Tuning a minibinder against Vibrio MshA

The target is MSHA biogenesis protein MshA from Vibrio, or possibly one domain of it.

Target sequence: SLQGLKGAMQGAAGIVYGKAAIDGKDSISDRSATINLGSNNVVKLMNGYPQGNEDGIAKAVSGLEDDWSAVSGSGGTNATSISYSFKGYTSATTEKCSVSYTMVASASEPTIIVNKCN

Starting binder: QRREREYARALARLLLKEAKISAAFLNDMLELLAQKEAEAAAAAEAAGPEDREEAEPVIEYYQRIKRFLRAQYRSLELQREYVDEELRELERQQ

Computed backbone of the complex, before any changes:
Amino acid sequence: SLQGLKGAMQGAAGIVYGKAAIDGKDSISDRSATINLGSNNVVKLMNGYPQGNEDGIAKAVSGLEDDWSAVSGSGGTNATSISYSFKGYTSATTEKCSVSYTMVASASEPTIIVNKCN
Amino acid sequence: QRREREYARALARLLLKEAKISAAFLNDMLELLAQKEAEAAAAAEAAGPEDREEAEPVIEYYQRIKRFLRAQYRSLELQREYVDEELRELERQQ
């Protein structure tokens, strides 16, 4: 279910934050900070959490894009929000049948929202 | 039912990968945090009682990050166990 994907994002973002805090990068908001999760998996940060785009949360959740796709109109370079749906579910939007991950410079933690399919 | 199984399998794969990566990083992070706690405590002791009061928030910060990391890893494992059970139940219905 989409709640499970939200939980995976929460857990992965938390691990990233812990690493960022250890590295002293948990308060950098100018988009310059990164961490490496191993095997050259570089995650772009905002205040220690993954950025809300393909270079942030998508790198933090290993294998996310194997079975999920970014919803059209979300993400992009330096975006603060990206939404994911199950691959092949073309009726998903940023407000329907997706999970949205948002991390803005003014926030101390990300907002992760399940957008119901109904 | 088929779509529910597809979601469960995809989520189980994701959570398994995440748990493996997180377990490796958790051990390394806990060791590094223990080092940073010890360094902060040693610095405070060397500087005297007044400077120890300034060091306590730093030590508490590292302790909070340790608890946070353990909680995040446990949450991922519980989610994986939940999804595995959901998948077994869906497959029993075949």

All structures and binding effects here come from computational prediction, with no laboratory measurement behind them.

1. Mutant Y62H. Predicted outcome: loss of affinity. Tyr62, on the binder's second helix, has no steady contact with the target, yet with histidine there the complex cannot be placed with confidence. The contacts don't explain this, though the tyrosine may support the binder's own fold. The starting design remains the current lead.

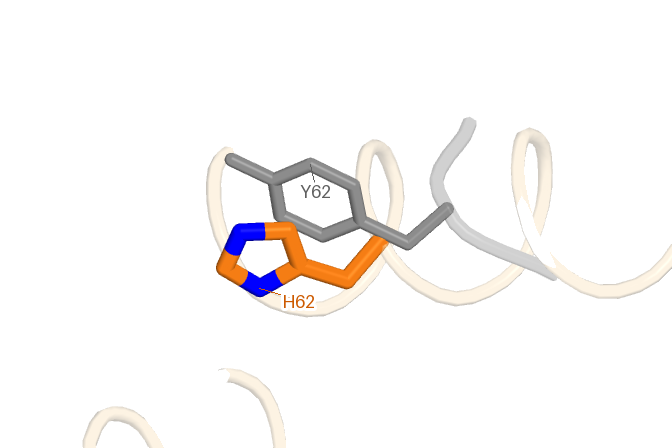
Y62H, with the old side chain gray and the new one orange; target residues are blue in the close-ups, but none is near enough to appear here. These views use one predicted model apiece and draw its polar contacts as dashes; the description keeps to bonds found in a majority of the models.

2. The predicted effect of Q72V on binding is favorable. On the second helix, Gln72 rests against target Gly14, while valine also reaches target Gly11 and Ile15. Glycines leave a helix backbone exposed, so a compact nonpolar side chain plausibly fits this patch better than a flexible amide. Binder Glu18 also swaps its hydrogen bond from the backbone of target Ser62 to that of Ala12. This becomes the current lead.

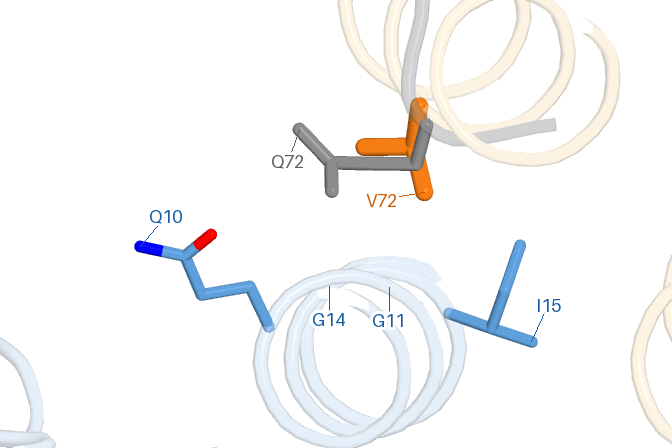
Q72V with target Gln10, Gly11, Gly14 and Ile15.

3. The F68H+Y82A mutant's affinity is expected to rise above the current lead's. Both edits are on the second helix. His68 keeps the phenylalanine's packing against target Gly14 and Tyr17, and its ring nitrogen adds a hydrogen bond to the Gly14 backbone. Position 82 makes no lasting contact either way. The new bond is an attractive explanation, but this pair cannot assign credit. Both edits carry forward.

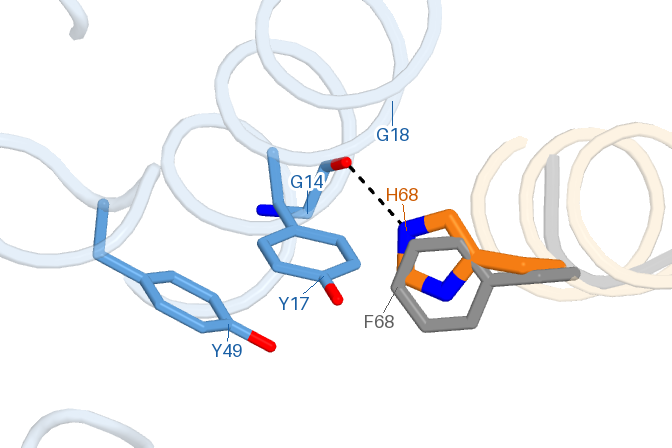
F68H with target Gly14, Tyr17, Gly18 and Tyr49.

4. Mutant Q79Y. Predicted outcome: a large loss of affinity. Gln79, farther along the second helix, lies against target Gly7 and hydrogen bonds to the backbone of target Ala8. With tyrosine, no reliable binding arrangement emerges. The helices likely approach too closely here to admit a bulky ring, and Gln79 stays.

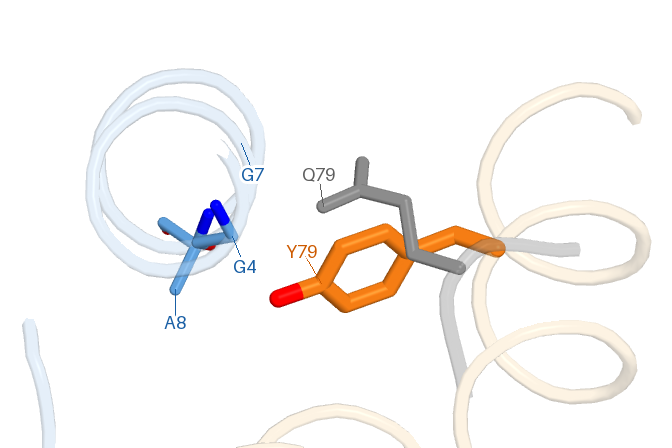
Q79Y laid onto the earlier design's pose, with target Gly4, Gly7 and Ala8.

5. The modelled effect of S22Q on binding is favorable. Ser22, on the first helix, only grazes target Ile15. Glutamine packs against target Gly11 and Ile15 and hydrogen bonds to the Ala8 backbone, so its extra reach seems to fill a gap. The binder also shifts: its Tyr7 bonds to the backbone of target Lys87, its Leu11 meets target Phe86, and its Arg13 loses a salt bridge to target Asp67. This is now the current lead.

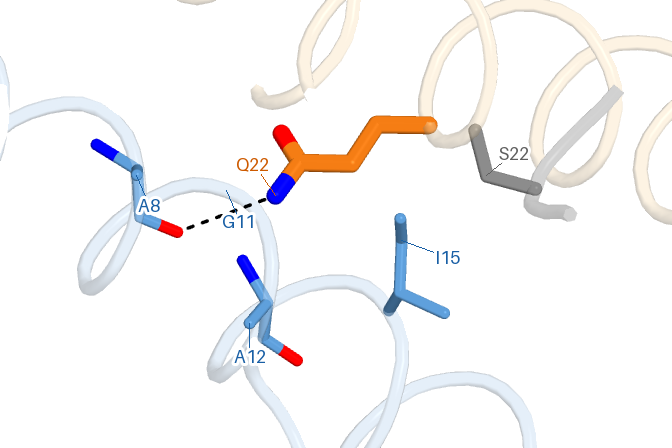
S22Q with target Ala8, Gly11, Ala12 and Ile15.

6. The L69S mutant's computed affinity sinks far below the current lead's. Leu69, on the second helix, just brushes target Gly14 and Gly18. Serine loses even that, and the neighboring His68 loses its hydrogen bond to the target. The leucine may hold this stretch of helix in position, so a light contact need not mean a dispensable residue. Leu69 stays.

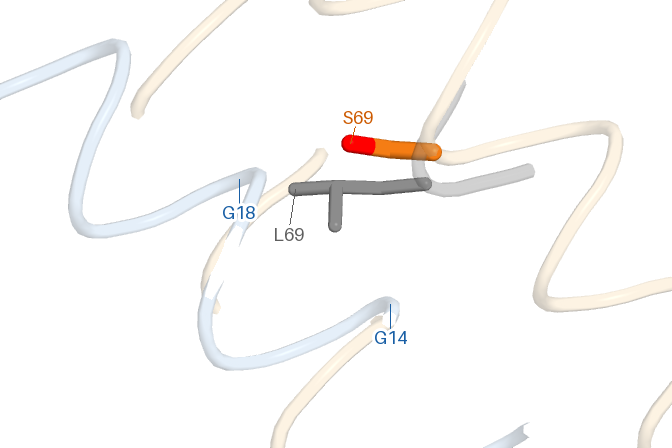
L69S with target Gly14 and Gly18.

7. Mutant F25W+L26V. Predicted outcome: loss of affinity. On the first helix, Trp25 touches target Ile15 and Leu37 just as phenylalanine does, and Val26 touches target Ile15 just as leucine does, so the contacts offer no explanation. The larger ring could crowd the site, or valine could weaken the helix, but the two can't be separated. Neither is kept.

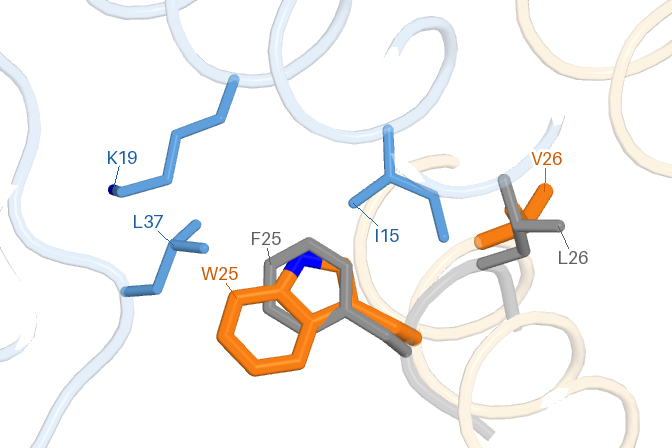
F25W+L26V with target Ile15, Lys19 and Leu37.

8. The predicted effect of R9Q+F25M on binding is favorable. Position 9 on the first helix has no steady target contact before or after. Met25 keeps target Ile15 but gives up Leu37, while binder Glu18 gains target Val61 and binder Lys36 gains target Ile22. A flexible side chain at 25 may let the helix settle better than a ring does, although R9Q could also contribute. Both enter the current lead.

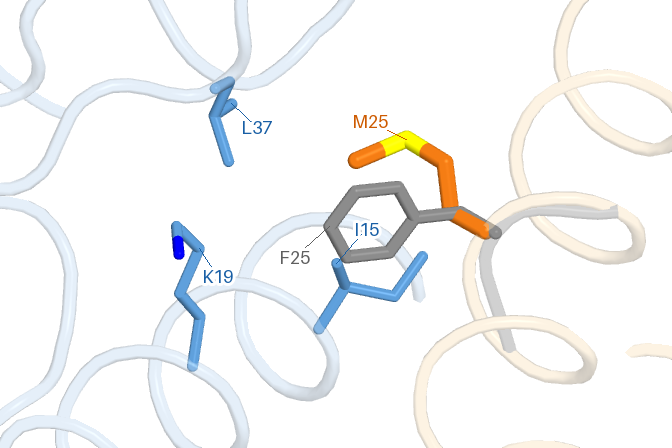
F25M with target Ile15, Lys19 and Leu37.

9. The E86D mutant's affinity is expected to fall far below the current lead's. Glu86, late in the second helix, makes only glancing contact with target Ser1, and the shorter aspartate loses it. Binder Glu18 also leaves target Val61, and binder His68 loses its hydrogen bond. Aspartate is a poorer helix former, which might account for such distant effects. Glu86 is retained.

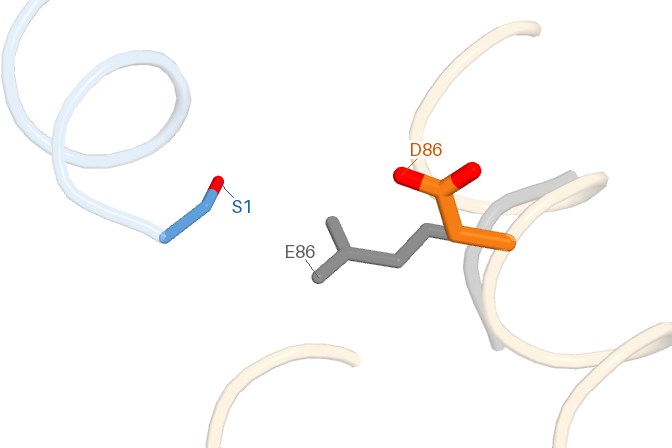
E86D with target Ser1.

10. Mutant L15M. Predicted outcome: a large loss of affinity. Either side chain at this first-helix position lies against target Gly4, but the surroundings change. Binder Glu18 loses target Val61 and its bond to the Ser62 backbone, and binder Gln22 loses its bond to the backbone of target Ala8. Perhaps a longer, unbranched chain seats the helix poorly. Leu15 stays.

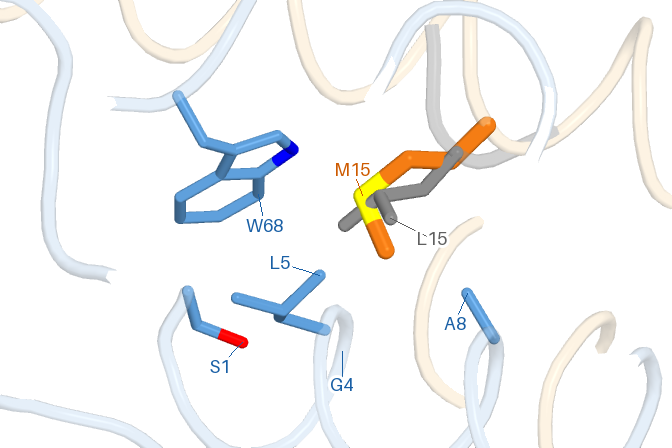
L15M with target Ser1, Gly4, Leu5, Ala8 and Trp68.

11. The computed effect of M29Y on binding is favorable. Met29, on the first helix, packs against target Gly18 and Lys19. Tyrosine covers target Ile15 and Lys19 instead, and binder Ile65 and Leu69 take over Gly18. The ring probably suits the nonpolar surface formed by the isoleucine and the lysine's carbon chain, while letting the second helix close in. This mutant becomes the current lead.

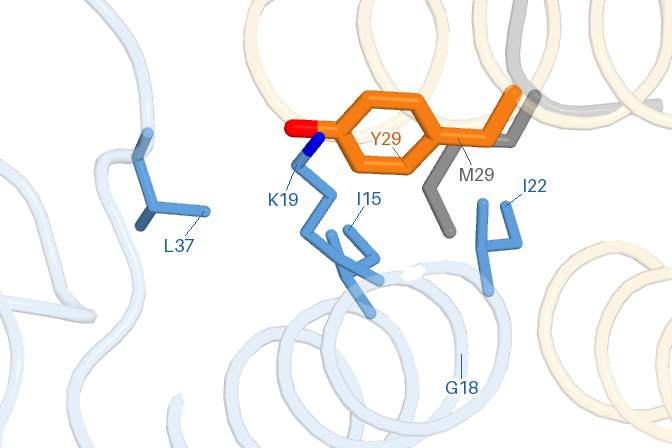
M29Y with target Ile15, Gly18, Lys19, Ile22 and Leu37.

12. The Q79T mutant's predicted affinity stays about level with the current lead's. By now Gln79 hydrogen bonds to target Gln10. Threonine drops that bond but still touches target Gly7, while binder Leu15 gains target Trp68 and binder Glu86 bonds to target Ser1. The glutamine's bond seems replaceable, provided the substitute fits where tyrosine apparently cannot. The current lead is unchanged.

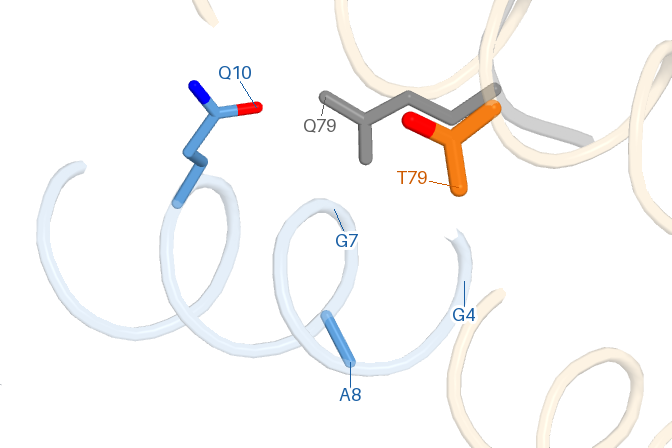
Q79T with target Gly4, Gly7, Ala8 and Gln10.

13. Mutant L32E. Predicted outcome: essentially no change in affinity. Glutamate keeps this first-helix position against target Ile22 and adds a salt bridge to target Lys19, but it also brings a negative charge close to target Asp23. Attraction and repulsion may roughly cancel, so check a new charge against all its neighbors. Leu32 stays.

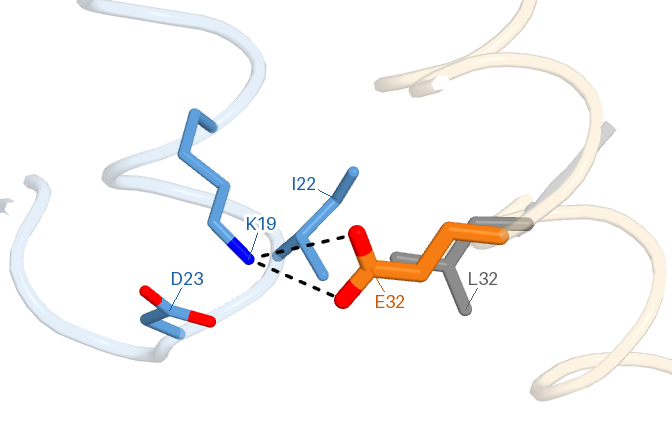
L32E with target Lys19, Ile22 and Asp23.

14. The modelled effect of R13K+L14N on binding is strongly detrimental. Position 13 on the first helix has no steady contact with either residue. Asn14 touches target Asp67, as leucine does, and adds a hydrogen bond to it. However, binder Lys36 and Ile65 let go of target Ile22, and binder His68 loses its hydrogen bond. Asparagine's weak helix preference is a possible cause, though neither edit is isolated. Both are dropped.

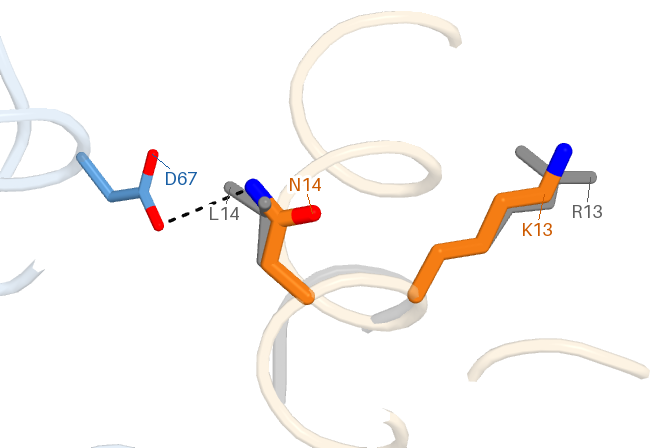
R13K+L14N with target Asp67.

15. The L15R mutant's affinity is expected to sink far below the current lead's. Arginine hardly reaches target Gly4, where leucine packs, and binder Leu11, Leu14 and Glu18 lose target Phe86, Asp67 and Val61, respectively. As with methionine, a long side chain seems to unseat this part of the first helix, here with a charge to accommodate as well. The edit is discarded.

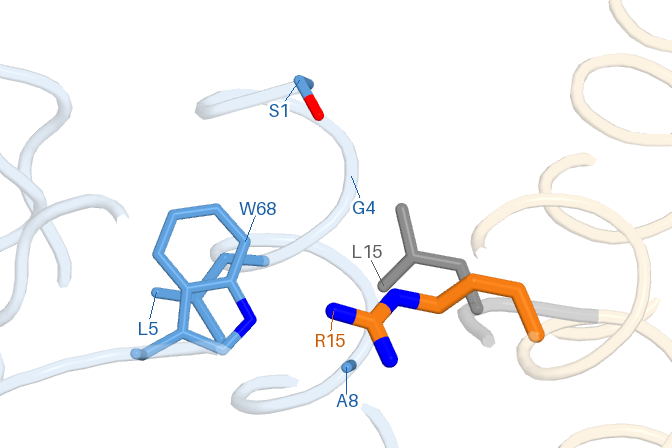
L15R with target Ser1, Gly4, Leu5, Ala8 and Trp68.

16. Mutant A10K+Q79T. Predicted outcome: loss of affinity. Thr79 again keeps target Gly7 without bonding to Gln10. Position 10 on the first helix makes no steady contact as alanine or lysine, yet binder Tyr61 slips off target Ala21 and binder Ile65 off target Gly18 and Ile22. Since Q79T alone is about neutral, suspicion falls on A10K or the combination, by an unclear mechanism. Neither carries forward.

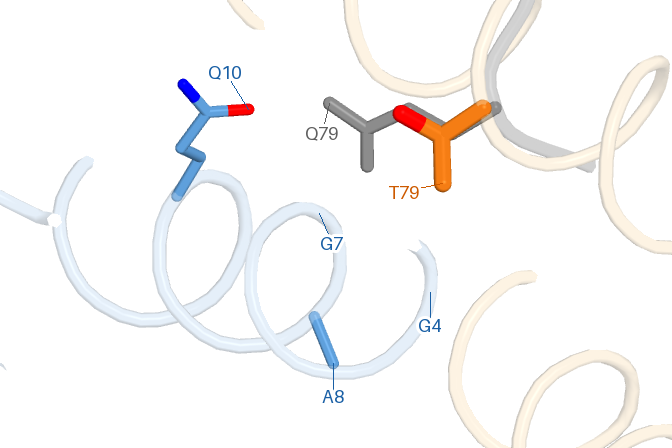
Q79T with target Gly4, Gly7, Ala8 and Gln10.

17. The predicted effect of L15I on binding is roughly neutral. Isoleucine sits against target Gly4 as leucine does, and the other contacts hold. Taken with methionine and arginine, this suggests the site needs a compact, branched hydrophobic side chain, and that being nonpolar is not enough. The current lead keeps leucine.

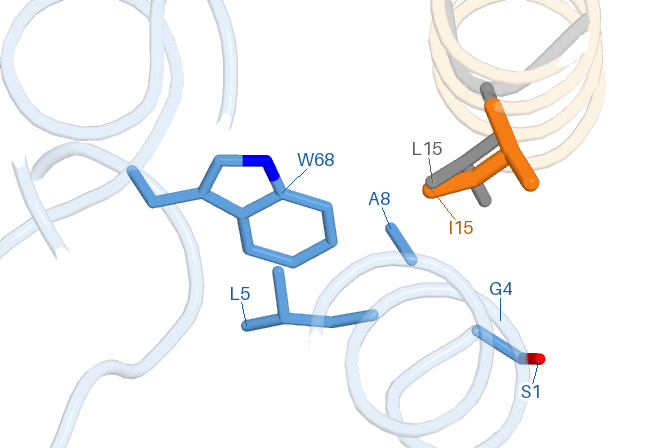
L15I with target Ser1, Gly4, Leu5, Ala8 and Trp68.

18. The H68F mutant's computed affinity drops below the current lead's. Phenylalanine still packs against target Gly14 and Tyr17 but cannot hydrogen bond to the backbone, and binder Ile65 loses target Gly18 and Ile22. This reversal isolates the histidine's contribution, supporting the idea that its polar ring helps anchor the second helix. His68 stays.

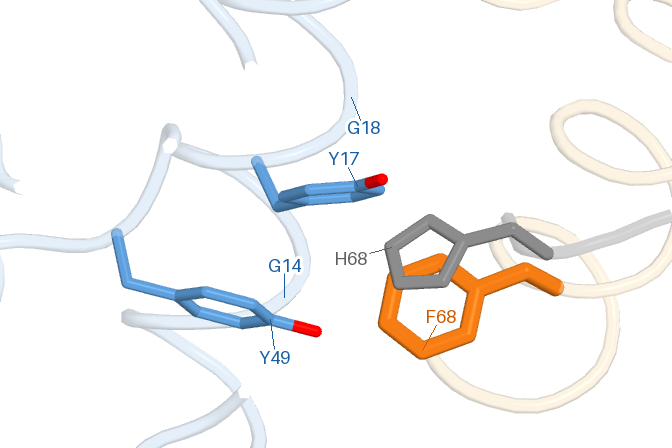
H68F with target Gly14, Tyr17, Gly18 and Tyr49.

19. Mutant L11F+Q79S. Predicted outcome: essentially no change in affinity. Phe11, on the first helix, meets target Trp68 and Phe86 just as leucine does, while Ser79 only skims target Gly7 and loses the Gln10 bond. Binder Tyr7 gives up target Phe86 and Lys87, but binder Leu15 gains target Trp68 and binder Glu86 bonds to target Ser1. These shifts may offset one another, and neither edit is adopted.

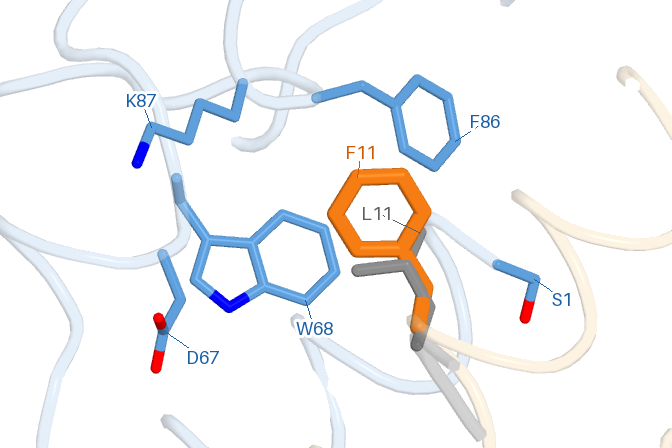
L11F with target Ser1, Asp67, Trp68, Phe86 and Lys87.

The best design overall is mutant 11, carrying R9Q+S22Q+F25M+M29Y+F68H+Q72V+Y82A. It is predicted to bind far better than the starting design, with a confidently modelled interface.

Final binder: QRREREYAQALARLLLKEAKIQAAMLNDYLELLAQKEAEAAAAAEAAGPEDREEAEPVIEYYQRIKRHLRAVYRSLELQREAVDEELRELERQQ

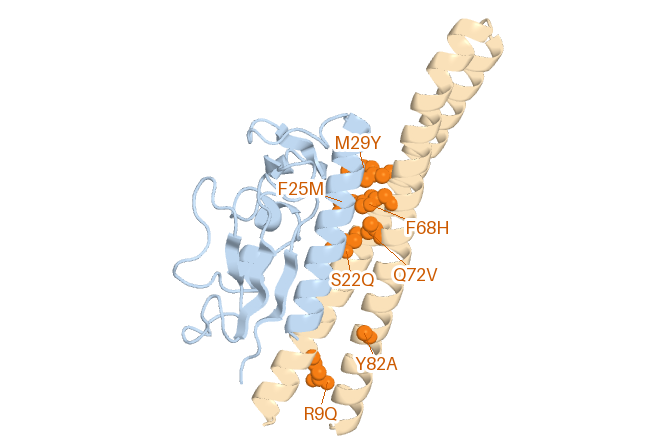
The final complex, with the target pale blue, the binder pale orange and the side chains that differ from the start as orange spheres.

The predictions favor a close fit along the target's glycine-rich helix, from Gly4 to Ile22. That means a branched hydrophobic residue at binder position 15 against Gly4, a compact valine at 72 against Gly14, and Gln22 and His68 reaching the exposed backbone of target Ala8 and Gly14. Binder Met25, Leu26 and Tyr29 surround target Ile15, with the aromatic ring preferred over methionine at 29. Binder Ile65 and Leu69 cover target Gly18, and position 79 accepts glutamine or threonine.

Other contacts hold the ends, though they are less well explored. Binder Tyr7 and Leu11 meet target Phe86, binder Glu18 bonds to target Ser62, binder Leu32, Leu33 and Lys36 pack against target Ile22, and binder Tyr61 and Arg64 engage target Asp26.

The predictions argue against a bulky ring at binder position 79, long side chains at 15 and serine at 69. They also favor leaving binder Tyr62 and Glu86 alone, despite their little or no target contact. A new salt bridge or hydrogen bond appears to offer no gain when it comes with a nearby like charge or a loss of packing elsewhere.